User: A tyrosine juts from a loop at the edge of the site on my target, the bacterial Activator of Hsp90 ATPase homologue 1/2-like C-terminal domain-containing protein.

The target sequence: MPRTDTASRVITAPLDRVWDALVDPAALAVWLPPAGMTGRFERFDARPGGSYRLVLTYADASGAPGKATADSDIVEARFVDIVPGVRVVQAVDFVSDDPANAGTMTMTWQVTAVAAGTRVDIVATDVPDGITAEDHAEGLASSLANLAAHTER

The starting 64-residue minibinder: MKKFMTEEELLKRIKIVIENLLAFLKFQGFFGSVSTETREEKIERFLDKMIEIIEEYLEERKKR

This is the structural model for those sequences.
Amino acid sequence: MPRTDTASRVITAPLDRVWDALVDPAALAVWLPPAGMTGRFERFDARPGGSYRLVLTYADASGAPGKATADSDIVEARFVDIVPGVRVVQAVDFVSDDPANAGTMTMTWQVTAVAAGTRVDIVATDVPDGITAEDHAEGLASSLANLAAHTER
Amino acid sequence: MKKFMTEEELLKRIKIVIENLLAFLKFQGFFGSVSTETREEKIERFLDKMIEIIEEYLEERKKR
Repeated sequence: MPRTDTASRVITAPLDRVWDALVDPAALAVWLPPAGMTGRFERFDARPGGSYRLVLTYADASGAPGKATADSDIVEARFVDIVPGVRVVQAVDFVSDDPANAGTMTMTWQVTAVAAGTRVDIVATDVPDGITAEDHAEGLASSLANLAAHTER
Repeated sequence: MKKFMTEEELLKRIKIVIENLLAFLKFQGFFGSVSTETREEKIERFLDKMIEIIEEYLEERKKR
């Protein structure tokens, strides 16, 4: 059975501010990376059929100026749909020799105006088996907390 | 003259590697596997980096 994981948070900020943070690459590069990493988009095309490529760089632990080898990880996603002020739908392709880590996950971010601000719902469908529900719930909650911290400033 | 790594520099570099490992663990939970390395291989690589930094420090102390 395909797995669906969800997360939700009410953010105390206006919907338009939260929405802008979901579709602006300058904002995404700041809040999307986990604390301790920095993000930079090599490509960002937020429209149906577009995609992004995000380079996540770890903090540099080398002792040599200008050398390093700060490790990076790459995240790519395709935009399936964007309904302004309502939702962003992304597809994330996982390529792996291990079938448990392969496939295409669909992730939907939806914003809804509520009395206390904006509710953000994340729904991830077709989640690869190699991502445990516990790890994914922690990761989704962490991303919502970063979004809240960025927008509630 | 080449400067040797101080104890303060050692501790700061080790702290950065630990913080990078923690960031990786949160990244893995959100983005899943976006790397050809397994979770275990990545953890080992961070541990190896810590060992390298410590060995560099100890080797420099021998040269004093």

How do they meet?

Model: That tyrosine, target Tyr58, touches both binder helices, while the first helix also lies along a largely nonpolar patch beside it. Every structure and outcome here is a computational prediction, unconfirmed by experiment. Each trial makes substitutions in the baseline, the best binder so far.

User: The first trial combines F24S, F31V and G32Q. Binder Phe24 rests on target Tyr58, Phe31 meets target Leu32 and Val75, and Gly32 grazes target Phe94. Is binding predicted to be better?

Model: No, worse, so the baseline stays. Binder Ser24 hydrogen-bonds to target Tyr58 and Gln32 settles against target Phe94, but Val31 loses target Leu32. Removing two aromatic rings may cost more than the new contacts repay.

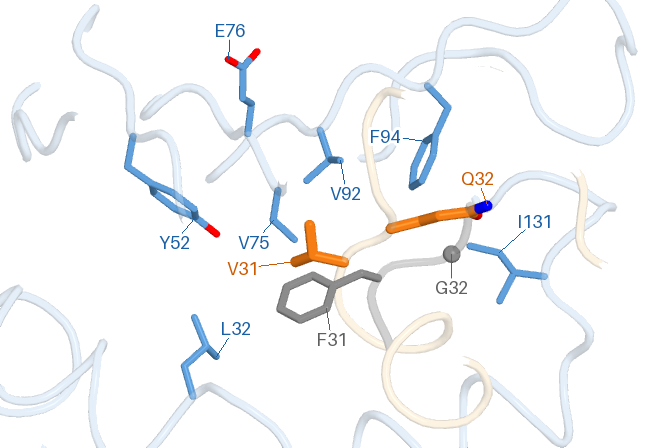
F31V and G32Q, with old side chains gray and new ones orange, near target Leu32, Val75 and Phe94 in blue. Each close-up shows one of several predicted models, with close polar atoms joined by dashes; the text goes by what most predictions agree on, which may be fewer bonds.

User: Binder Ala23 touches target Met37. Is complex formation favored or disfavored by A23G?

Model: Neither; predicted formation is about the same, and alanine stays. The glycine only brushes target Pro34 and Met37, suggesting that the lost methyl group contributes little.

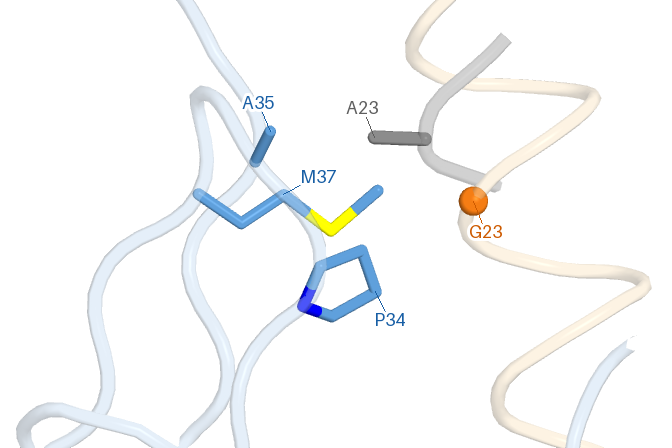
A23G beside target Pro34, Ala35 and Met37.

User: Besides that alanine contact, binder Phe27 covers target Pro34, Met37, Leu56 and Val75, and Ser33 skims target Phe94. Does a variant with A23Y, F27G and S33R outperform the baseline?

Model: No, it is predicted to underperform badly and is dropped. It cannot be placed reliably on the target. Glycine may empty a nonpolar contact and loosen the helix, though the tyrosine could also crowd the interface.

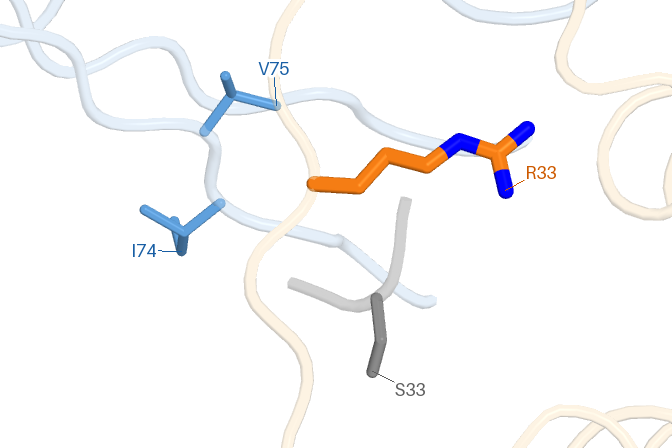
S33R overlaid on the earlier design's pose, near target Ile74 and Val75.

User: Binder Arg13 hydrogen-bonds to the backbone of target Ala61, Phe30 nestles among target Met107, Trp109 and Leu140, and Gly32 lies by target Phe94. Can R13L, F30Q and G32I be regarded as beneficial?

Model: No, they are predicted to be highly detrimental, and none is kept. No dependable bound arrangement emerges. Losing either the hydrogen bond or the aromatic packing could be responsible.

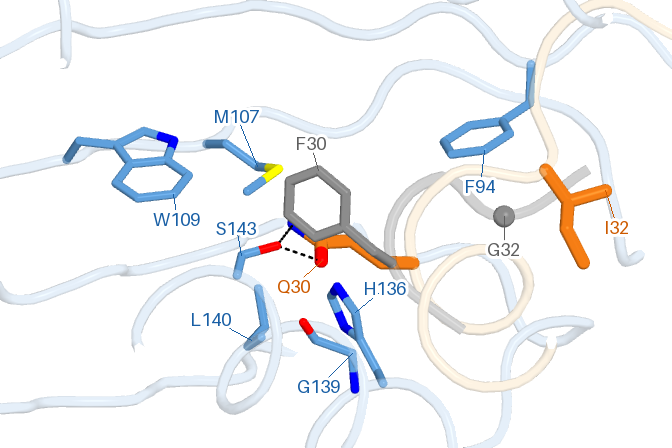
F30Q and G32I with target Phe94, Met107, Trp109 and Leu140.

User: F27L alone replaces the binder ring lying over target Pro34, Met37, Leu56 and Val75. Is this binder expected to bind better?

Model: Yes, better, and it becomes the baseline. Binder Leu27 keeps those partners except target Val75, and binder Lys26 now reaches target Pro34. A smaller, still hydrophobic side chain may let the helix seat more comfortably.

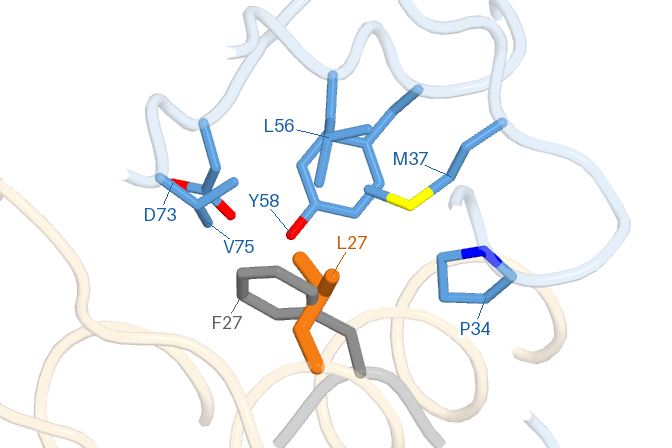
F27L among target Pro34, Met37, Leu56 and Val75.

User: Binder Asn20 touches target Tyr58 and hydrogen-bonds to the backbone of target Ala59, Lys26 meets target Pro34, and Arg39 pairs with target Asp135. Do N20D, K26A and R39H favor or disfavor the complex?

Model: They disfavor it in the prediction, so the baseline holds. Binder Asp20 and Ala26 keep the old contacts, but His39 loses the salt bridge. The shift toward negative charge may suit this acidic site poorly, although binder Lys49 gains a pairing with target Asp71.

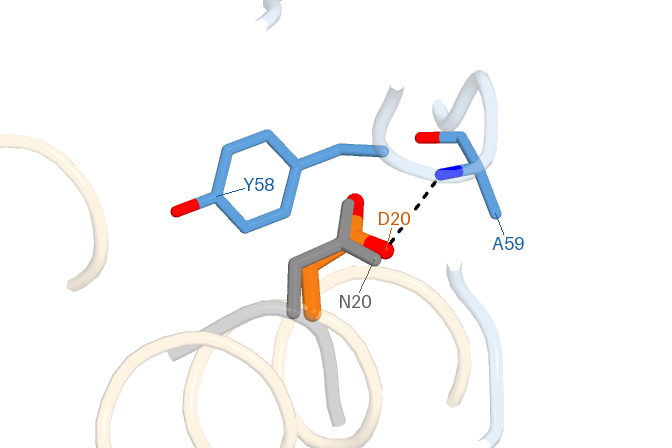
N20D beside target Tyr58 and Ala59.

User: Next come K26I, G29K and S33E. Binder Lys26 touches target Pro34, the Gly29 backbone hydrogen-bonds to target His136, and Ser33 grazes target Ile74 and Asp93. Does this variant outperform the baseline?

Model: Yes, it is predicted to, and all three substitutions carry forward. Binder Ile26 stays on target Pro34, Lys29 lies against target Asp135 and forms a salt bridge with target Glu138, and Glu33 hydrogen-bonds to target Asn101. A positive charge beside the acidic target helix plausibly helps, even as binder Arg39 loses its salt bridge, but no substitution is isolated.

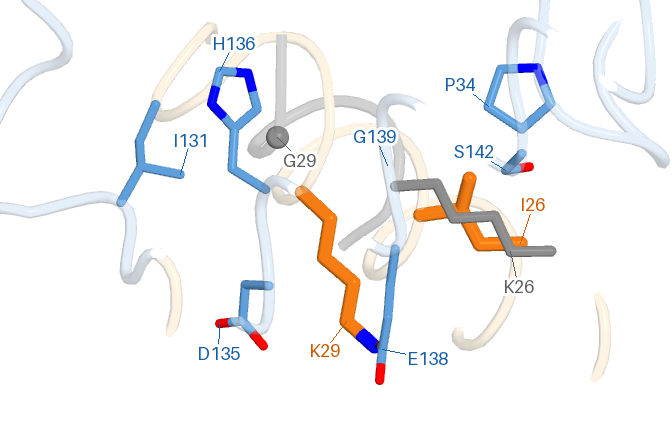
G29K and K26I with target Pro34, Asp135 and Glu138.

User: Binder Ile16 contacts target Ala59 and Ala61, Phe24 meets target Tyr58, and Lys29 pairs with target Glu138. Are I16L, F24Y and K29R beneficial for engagement?

Model: No, they are computed to be detrimental and are set aside. Binder Arg29 pairs with both target Asp135 and Glu138, and Tyr24 stays on target Tyr58, but Leu16 loses target Ala59 and Glu33 loses its hydrogen bond. A poorer fit along the target loop may outweigh the added salt bridge.

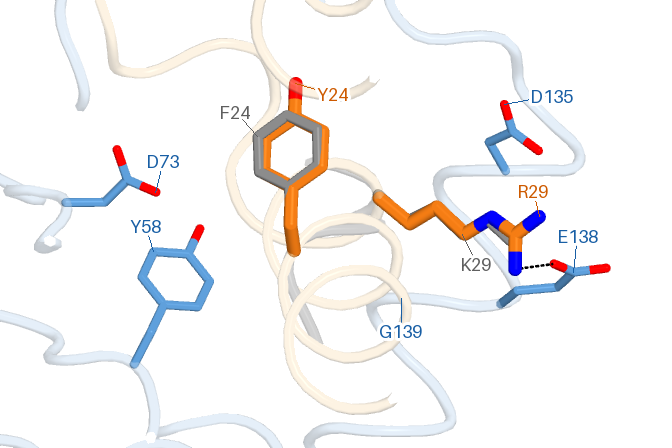
K29R and F24Y with target Tyr58, Asp135 and Glu138.

User: Binder Arg13 now hydrogen-bonds to the backbone of target Ala61 and Ser62, Ile26 rests on target Pro34, and Gly32 brushes target Phe94 and Ile131. Do R13Q, I26F and G32I give better predicted binding?

Model: No, far worse, and the baseline stands. Binder Phe26 adds target Ser142 and Ile32 presses on target Phe94 and Ile131, yet Gln13 makes neither backbone bond and Phe30 loses target Trp109. The missing arginine is one suspect; added bulk shifting the helix is another.

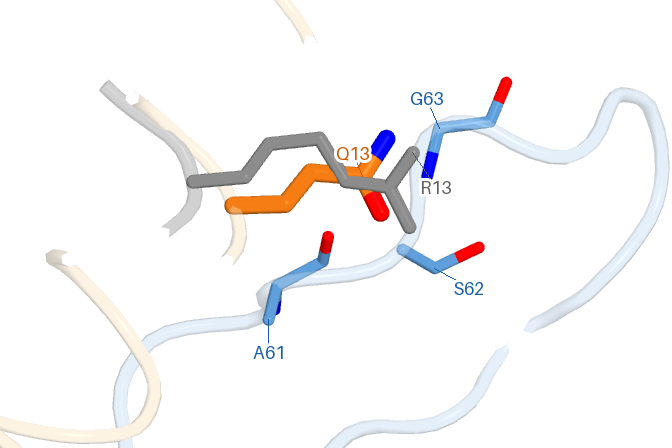
R13Q beside target Ala61, Ser62 and Gly63.

User: F24Q replaces the binder ring against target Tyr58. Is complex formation favored or disfavored?

Model: Disfavored, as modelled, so phenylalanine stays. The glutamine still touches target Tyr58 and hydrogen-bonds to it and to target Asp73. Polar groups must shed water to make such bonds, so they may gain less than a nonpolar ring does.

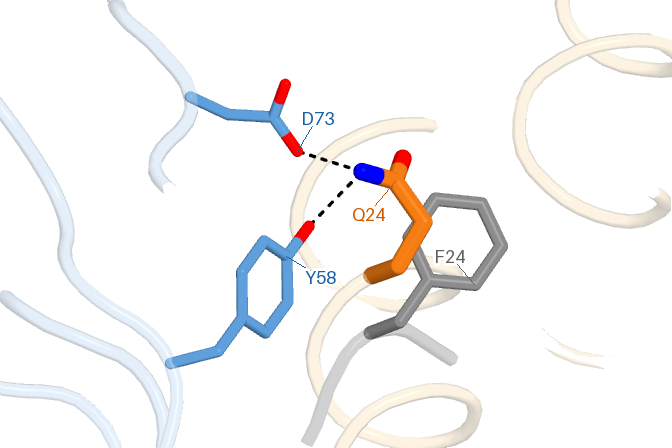
F24Q with target Tyr58 and Asp73.

User: Binder Arg13 lies along target Ser62 and Gly63 while bonding to that loop's backbone. Does the R13M variant outperform the baseline?

Model: No, it underperforms by a wide predicted margin and is discarded. Its position on the target is too uncertain to read contacts from. Methionine is long but cannot donate arginine's hydrogen bonds, which suggests that they matter and fits the trials containing leucine and glutamine here.

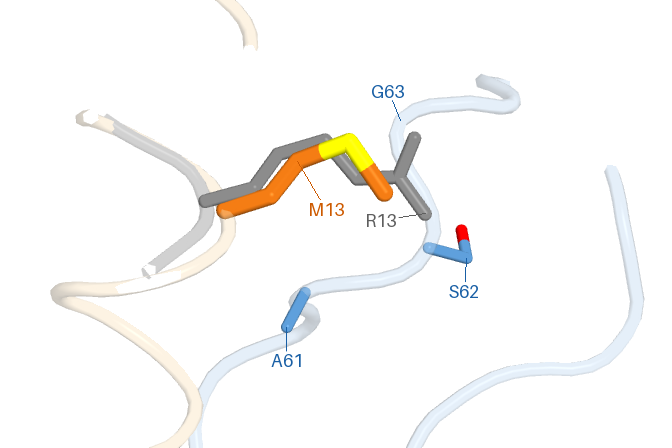
R13M overlaid on the earlier design's pose, near target Ala61, Ser62 and Gly63.

User: Binder Val34 touches target Asp73 and Val75, Ser35 skims target Asp73, and Phe46, on the second helix, meets target Tyr58. Can V34I, S35K and F46W be considered beneficial?

Model: No, the prediction finds them detrimental, and they are left behind. Binder Ile34 loses target Val75, Lys35 finds no lasting partner, and Trp46 adds target Asp71. Binder Phe31 also loses target Leu32, so the larger side chains may disturb neighboring packing.

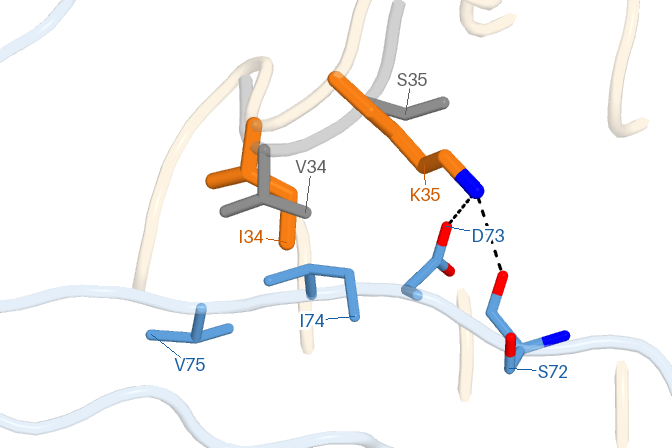
V34I and S35K near target Asp73, Ile74 and Val75.

User: Binder Phe31 contacts target Leu32 and Val75, Glu33 hydrogen-bonds to target Asn101, and Thr38, in the loop, has no consistent partner. Is predicted binding better with F31W, E33N and T38S?

Model: Yes, better, and this becomes the baseline. Binder Trp31 keeps both partners and extends to target Leu54 and Leu56, while Asn33 gives up the hydrogen bond and Ser38 stays unengaged. Tryptophan appears to suit this leucine-rich surface, but the gain cannot be assigned to it, since the loop changes too.

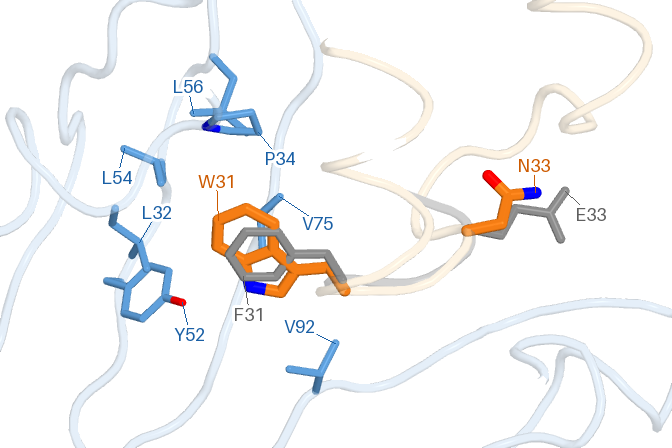
F31W and E33N with target Leu32, Leu54, Leu56 and Val75.

User: Binder Asn20 bonds to the backbone of target Ala59, Phe30 fills the pocket around target Trp109 and Leu140, and Trp31 covers the leucine-rich surface. Do N20W, F30W and W31Y favor or disfavor the complex?

Model: They are predicted to disfavor it strongly, leaving the baseline unchanged. Binder Trp20 keeps the bond, but Trp30 loses target Leu140 and a backbone hydrogen bond to target His136, and Tyr31 retains only target Val75. An oversized ring and a hydroxyl in nonpolar surroundings are both plausible causes.

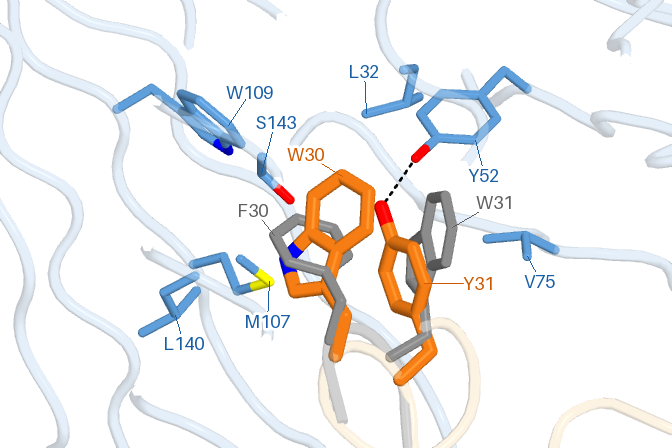
F30W and W31Y among target Leu32, Val75, Trp109 and Leu140.

User: Binder Phe30 is surrounded by target Leu32, Met107, Trp109, Gly139, Leu140 and Ser143. Does F30D alone outperform the baseline?

Model: No, it is computed to underperform severely, so phenylalanine remains. The variant has no trustworthy placement. Aspartate would probably leave the pocket underfilled and bury a charge among hydrophobic groups.

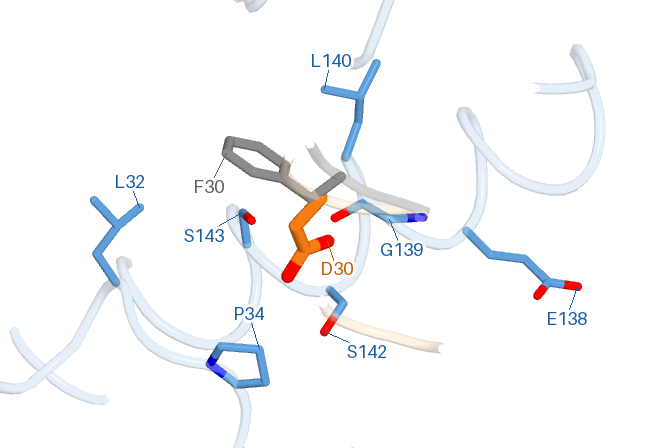
F30D overlaid on the earlier design's pose, near target Leu32, Gly139, Leu140 and Ser143.

User: Binder Ile16 meets target Ala59 and Ala61, Val34 now touches target Val75 and Phe94, and Phe46 rests on target Tyr58. Are I16K, V34L and F46Y beneficial?

Model: No, they are modelled as very detrimental and are not retained. Binder Tyr46 and Lys42 gain polar contacts with target Asp71, but Lys16 loses target Ala59 and Leu34 loses target Phe94. Binder Phe30 and Trp31 also lose some packing, which the polar gains apparently cannot offset.

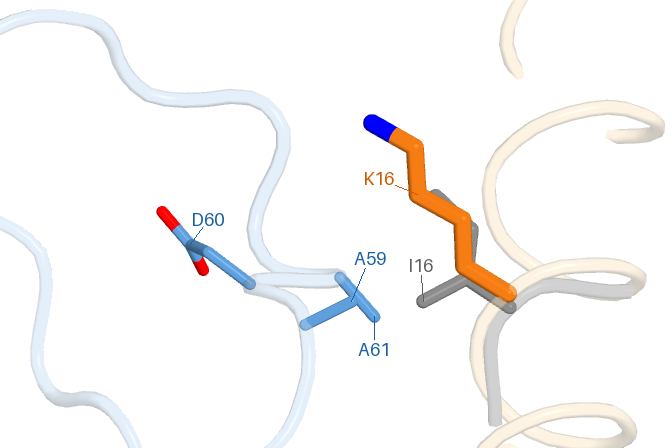
I16K beside target Ala59, Asp60 and Ala61.

User: I16R changes only that binder isoleucine against target Ala59 and Ala61. Is binding expected to be better?

Model: No, worse, and isoleucine stays. The arginine keeps both alanines and adds target Asp60, hydrogen-bonding to its backbone, so the contacts do not explain the decline. Perhaps the stiffer, branched isoleucine fits best, consistent with the trials containing leucine and lysine here.

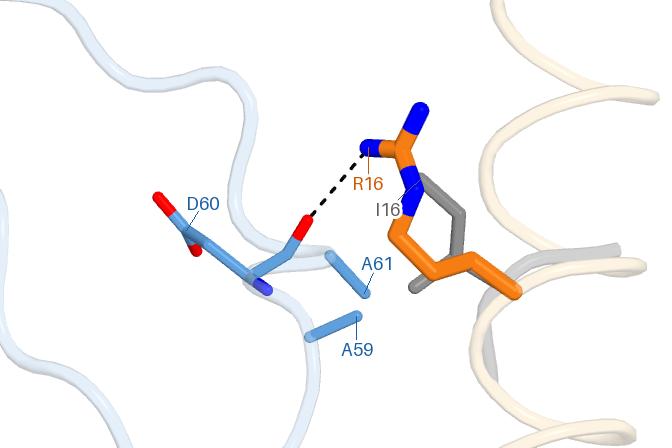
I16R beside target Ala59, Asp60 and Ala61.

User: Binder Trp31 spans target Leu32, Leu54, Leu56 and Val75. Does W31L favor or disfavor complex formation?

Model: Neither; predicted formation is essentially unaffected, and the baseline keeps tryptophan. The leucine retains only target Val75, while binder Arg13 and Lys29 gain packing against target Gly63 and Glu138, respectively. Tryptophan's wider reach therefore seems dispensable.

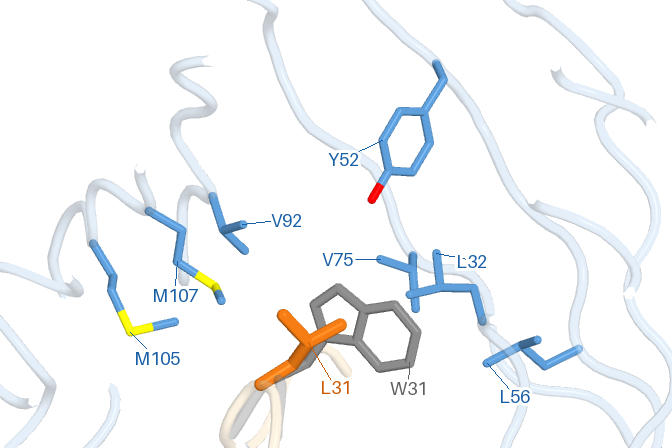
W31L with target Leu32, Leu56 and Val75.

User: Which design is best overall, and what does this target want from a binder?

Model: The best carries K26I, F27L, G29K, F31W, S33N and T38S. It is predicted to bind far better than the starting design, with a confidently modelled interface.

Its sequence: MKKFMTEEELLKRIKIVIENLLAFLILQKFWGNVSTESREEKIERFLDKMIEIIEEYLEERKKR

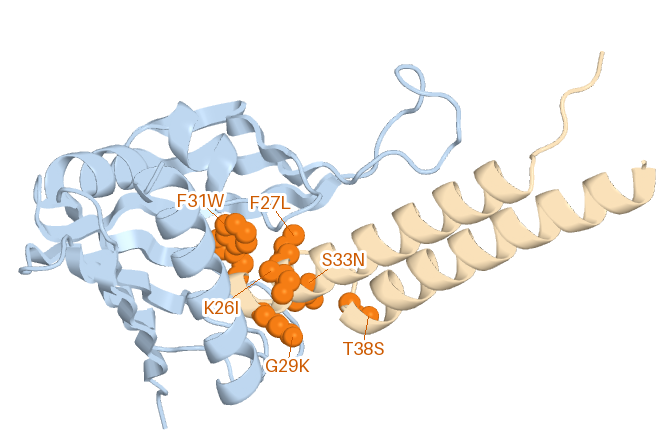
The final complex, with the target pale blue, the binder pale orange and side chains that differ from the start as orange spheres.

The predictions most strongly favor two binder anchors: Arg13, donating hydrogen bonds to the backbone of target Ala61 and Ser62, and Phe30, filling the pocket at target Met107, Trp109 and Leu140. Between them, they favor binder Ile16 against the target's loop alanines, Phe24 on target Tyr58, and leucine over phenylalanine at binder position 27.

Binder position 31 accepts hydrophobic tryptophan or leucine, and position 23 accepts alanine or glycine. Support for binder Ile26 on target Pro34, Lys29 by target Glu138, and keeping binder Val34 and Phe46 comes only from combined substitutions.

The predictions argue against removing binder Arg13, putting charge at binder positions 16 or 30, or trading well-fitted nonpolar packing for extra hydrogen bonds.